The target was a bacterial YlxP-like protein with this sequence: MFVGVLRLRLDIVGARSLKDKRSVVRSLKERAQSRMRVSIAEVGVLDDPRRATLGVAVVSNSAVMCDKVLADVAAMAGSLPHAVLTDRATEIVPFGDGGAGVQGGIEQALGRDDGDLGASSDMVEDAEDDE

The starting minibinder had this sequence: SNYADVTAEQTADGTIIVRDKNGNQGPATVESAHIYQESEDDIYLRLLVEATVDGEIKLYALLMNLDTREIRARLLGSR

All structures and binding outcomes described here were predicted by computation, and none was measured in a laboratory.

The first mutant of the binder, Thr11Leu, ranked far worse than the starting design. Thr11, in strand 1, had no lasting contact with the target, and with leucine no reliable complex was predicted. No lost contact explained this, though threonine's branched side chain may have suited the strand better. The starting design remained the incumbent.

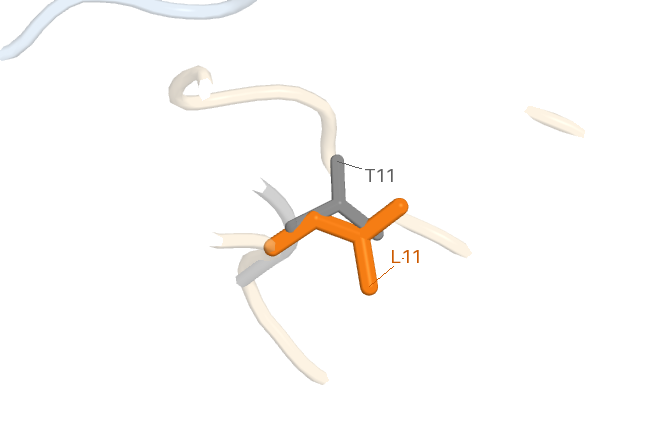
Thr11Leu is shown with the old side chain in gray and the new in orange; target residues, blue in these close-ups, are here too distant to appear. Throughout, dashed lines are the polar contacts of just the one model drawn; only those that persist from model to model count as bonds in the text.

Gln10Arg was predicted to be severely damaging. In strand 1, Gln10 had hydrogen-bonded to the backbone of target Pro94 and rested against target Phe95. Arginine can also donate hydrogen bonds, but this mutant could not be placed reliably on the target, so its contacts offered no explanation.

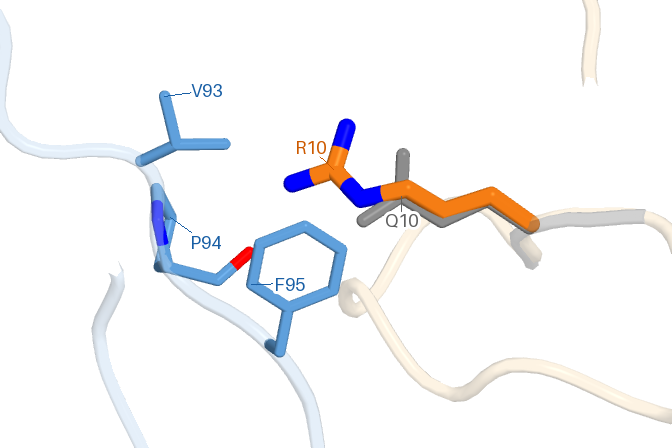
Gln10Arg is overlaid on the earlier pose beside target Val93, Pro94 and Phe95.

Ser32Glu came out ahead in the prediction and became the incumbent. The serine, in strand 4, had only grazed target Val59, and the longer, negatively charged glutamate brushed target Ala119 as well. Such faint contacts hardly accounted for the gain, which may have come from an accompanying shift in the binder's position.

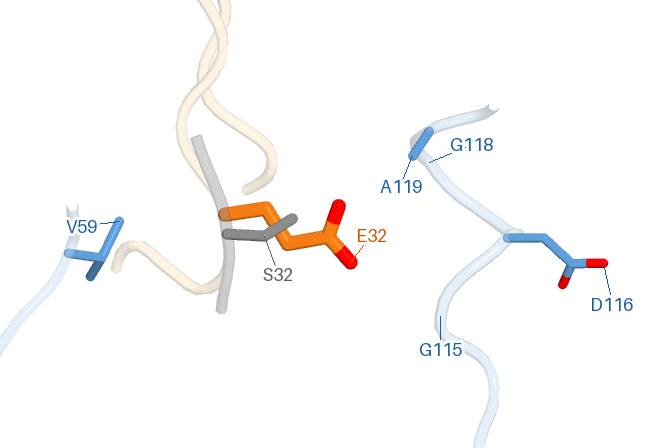
Ser32Glu is shown with target Val59, Gly115, Asp116, Gly118 and Ala119.

Thr11Leu, now combined with Glu32, ranked worse than the incumbent. The binder moved, but neither side chain at position 11 engaged the target steadily. Losses in two backgrounds suggested a preference for threonine that direct contacts did not explain.

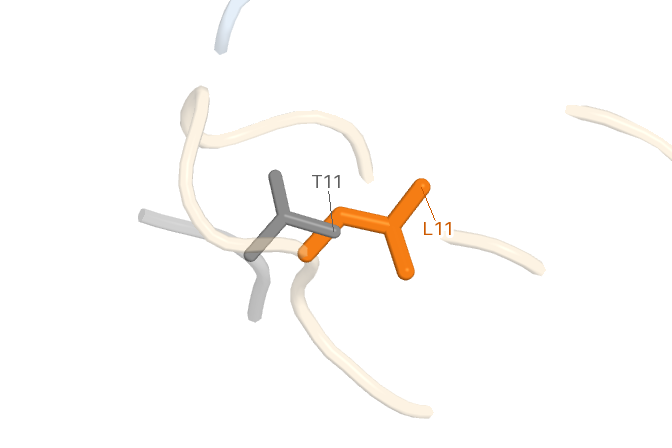
Thr11Leu appears with no target residue near enough to draw.

The replacement Gly77Phe was predicted to be neutral and was not kept. The binder changed position, but neither glycine nor phenylalanine at this strand 7 site made a persistent target contact. The added aromatic ring presumably found nothing to bury itself against.

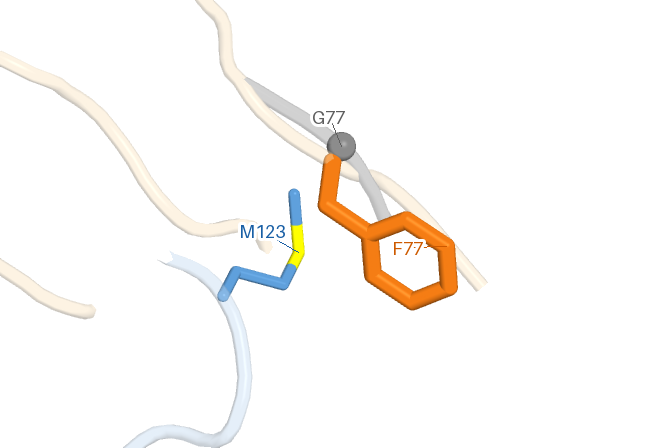
Gly77Phe is shown near target Met123, with the old binder overlaid on the new pose.

With Asp13Glu, the binder came out behind in the prediction. Its loop residue Asp13 had lightly touched target Gly96, whereas glutamate had no regular partner in the shifted complex. Because the charge was unchanged, side-chain length or loop geometry was the likelier cause.

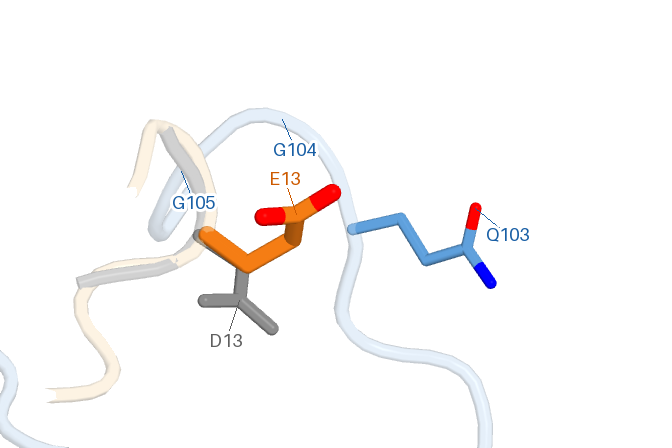
Asp13Glu is shown with target Gln103, Gly104 and Gly105, with the old binder overlaid on the new pose.

Pro27Ala was predicted to diminish binding sharply. The proline, in strand 3, had lain against target Gly98; alanine lost that contact, and the binder shifted. Glycine leaves its backbone exposed, and proline's rigid ring probably fitted this glycine-rich target loop better than a lone methyl group could.

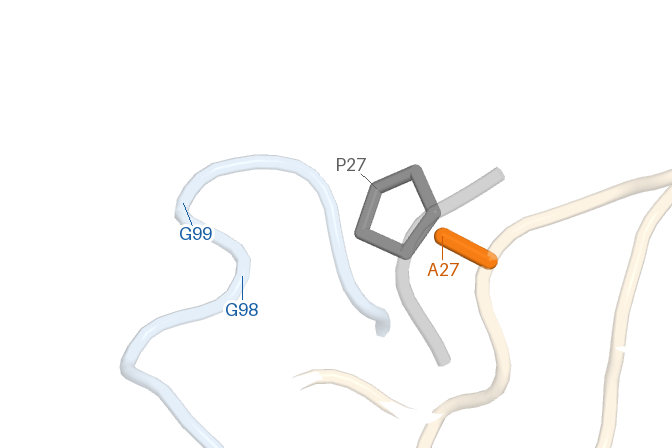
Pro27Ala is shown beside target Gly98 and Gly99.

The Leu45Phe mutant ranked far worse. From strand 5, Leu45 had nestled among target Val3, Val5 and Phe95, but phenylalanine left no dependable binding arrangement. Both residues are hydrophobic, so the likely problem was shape, with a broad, stiff ring crowding a space that leucine fitted.

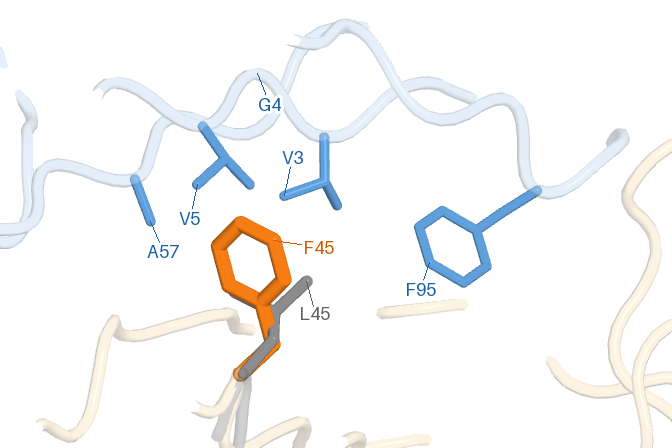
Leu45Phe is overlaid on the earlier pose among target Val3, Gly4, Val5, Ala57 and Phe95.

Glu31Gln was predicted to be tolerated, with no gain, so the incumbent stood. Glu31, in strand 4, had formed a salt bridge with target Arg112 in the starting design but had already lost it in the incumbent. Glutamine found no partner either, although the binder moved, suggesting that the charge was by then dispensable.

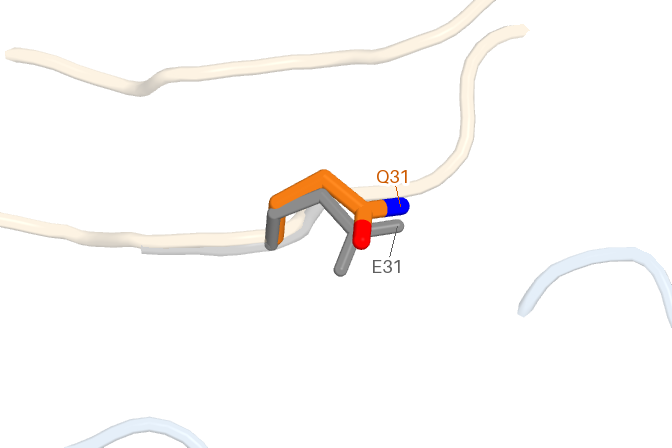
Glu31Gln is shown with the old binder overlaid on the new pose and no target residue in range.

Gln10Arg, this time alongside Glu32, was predicted to boost binding and was carried forward. In the incumbent, Gln10 had only its hydrogen bond to the backbone of target Pro94. Arginine kept that bond and, as the binder resettled, also leaned on target Phe95, plausibly because its long side chain suits an aromatic surface. The same replacement had ranked far worse with Ser32, so its value depended on the rest of the binder.

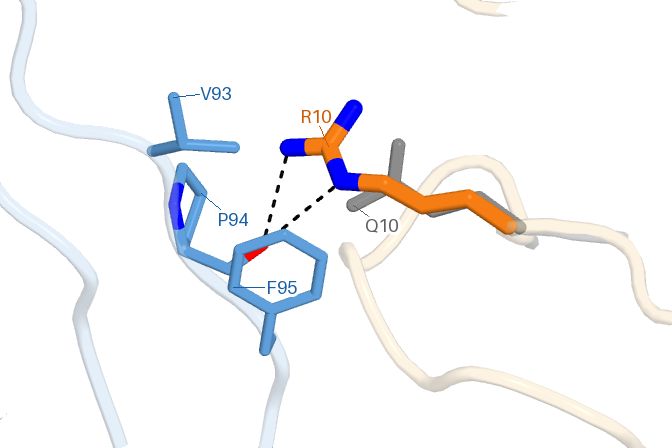
Gln10Arg is shown with target Val93, Pro94 and Phe95, with the old binder overlaid on the new pose.

Ala12Lys ranked better and joined Arg10 and Glu32 in the incumbent. This loop alanine had no stable target contact, whereas in the shifted complex lysine lay against target Gly111 and formed a backbone-to-backbone hydrogen bond with target Ala109. These additions apparently outweighed a new approach of like charges, binder Asp13 and target Asp97.

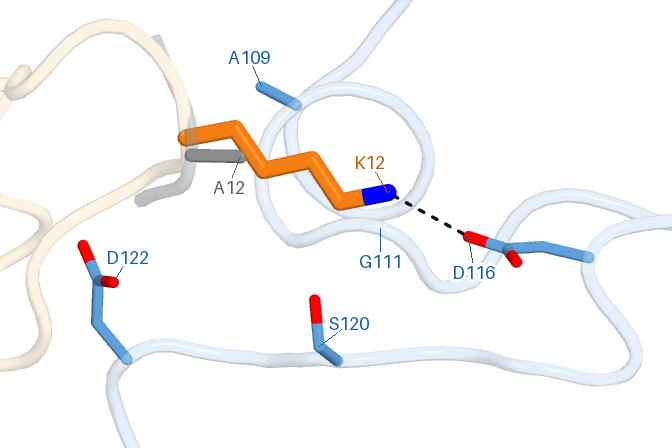
Ala12Lys is shown with target Ala109, Gly111, Asp116, Ser120 and Asp122, with the old binder overlaid on the new pose.

Arg10Phe was predicted to be strongly deleterious. Arg10 had hydrogen-bonded to the backbone of target Pro94, which a phenylalanine side chain cannot do, and the mutant gave no trustworthy complex. A hydrogen-bond donor therefore seemed important here, although the first Gln10Arg mutant showed that having one was not sufficient.

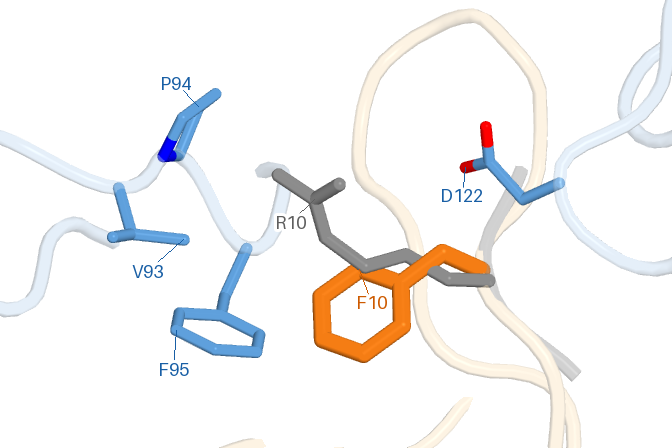
Arg10Phe is overlaid on the earlier pose near target Val93, Pro94, Phe95 and Asp122.

The double mutant Pro27Leu/Ile43Gly came out far behind in the prediction. Binder Pro27 had been sitting against target Gly99 and Val102, and Ile43, in binder strand 5, against target Val43. The mutant's placement was too uncertain to assign contacts. Losing the proline ring or stripping away the hydrophobic isoleucine could each have hurt, but their effects could not be separated.

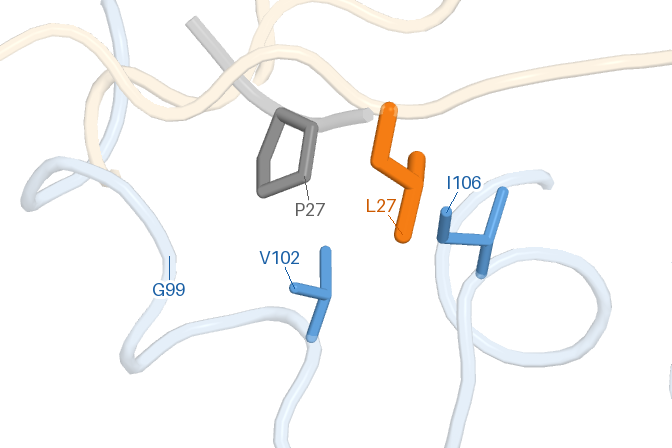
Pro27Leu is overlaid on the earlier pose beside target Gly99, Val102 and Ile106.

Ile17Met ranked far worse than the incumbent. In strand 2, Ile17 had pressed against Ile106 in a target helix, and methionine did not maintain that contact. A branched, less flexible side chain may have held the helix better. Binder Asp13 was no longer close to target Asp97, but any relief from repulsion did not compensate.

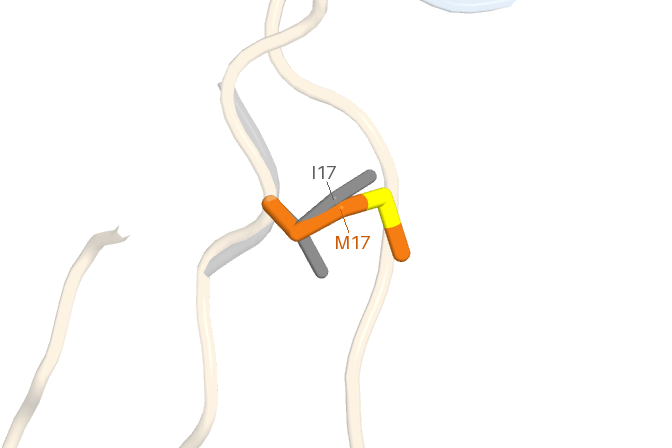
Ile17Met is shown with the old binder overlaid on the new pose and no target residue close enough to draw.

Together, Lys12Thr/Gln25Arg were predicted to diminish binding. The binder shifted, and threonine lost the contacts that Lys12 had made with target Ala109 and Gly111. In strand 3, Gln25 had rested on target Ile106, whereas arginine only skimmed target Ile106, Glu107 and Leu110. Either loosening could have been responsible, and separating binder Asp13 from target Asp97 again brought no rescue.

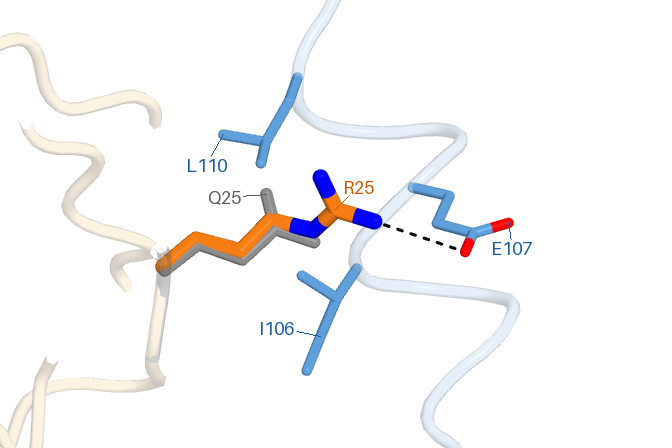
Gln25Arg is shown with target Ile106, Glu107 and Leu110, with the old binder overlaid on the new pose.

Asn65His/Leu75Phe was predicted to be beneficial, and both replacements were kept. Neither position, in strands 6 and 7 respectively, engaged the target consistently before or after, and binder Leu45 even lost its contact with target Phe95. The contacts thus left the gain unexplained, and neither replacement could be credited alone.

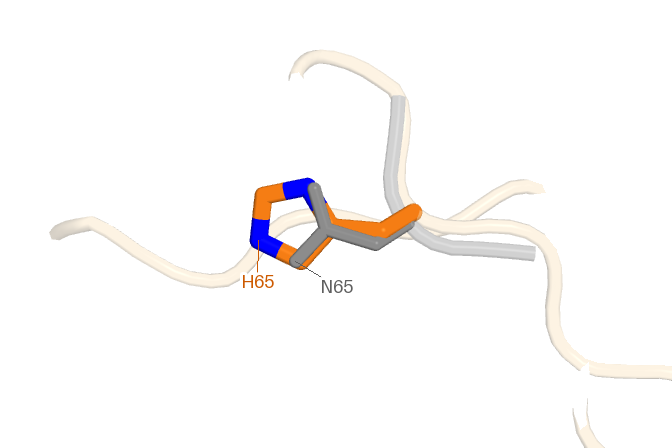
Asn65His appears without any target residue near enough to draw.

The best design overall carried Gln10Arg/Ala12Lys/Ser32Glu/Asn65His/Leu75Phe. It ranked far better than the starting design, and its interface was predicted with confidence. Its sequence was: SNYADVTAERTKDGTIIVRDKNGNQGPATVEEAHIYQESEDDIYLRLLVEATVDGEIKLYALLMHLDTREIRARFLGSR

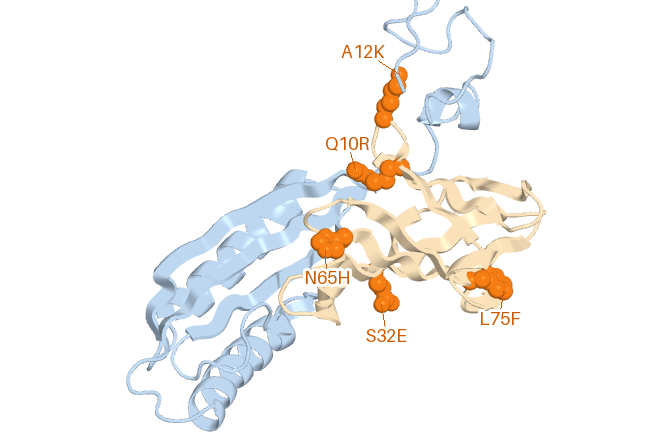
The whole final complex is shown with the target in pale blue, the binder in pale orange and the side chains that differ from the start as orange spheres.

The predictions favored a binder that covered the target's strands with well-fitted hydrophobic side chains. Binder Ile16, Val30, Leu47 and Met64 gathered around target Phe95, binder Ala33 and Leu45 met target Val3, and binder Ile43 met target Val43. Binder Ile35 lay across target Ala41 and Gly55 to Ala57, while its backbone hydrogen-bonded to target Ser39. Binder Thr11, Ile17 and Gln25 held the target helix around Ile106 and Leu110, and binder Pro27 fitted the preceding loop.

Polar contacts completed the modelled interface. Binder Arg10, Asp13 and Gln37 hydrogen-bonded to the backbone of target Pro94, Gly96 and Gly44, respectively. Binder Glu9, Arg19 and Arg69 formed salt bridges with target Arg112, Glu107 and Glu91, although no replacement tested these pairs.

Among the binder positions varied, the predictions favored glutamate at 32, arginine at 10 once that glutamate was present, lysine at 12, and His65 with Phe75 as a pair. They also favored keeping threonine at 11, the shorter acid at 13, branched isoleucine at 17, rigid proline at 27 and leucine at 45. They argued against phenylalanine at 10 or 45, and against replacements that loosened contact with the target's glycine-rich loop and the helix after it.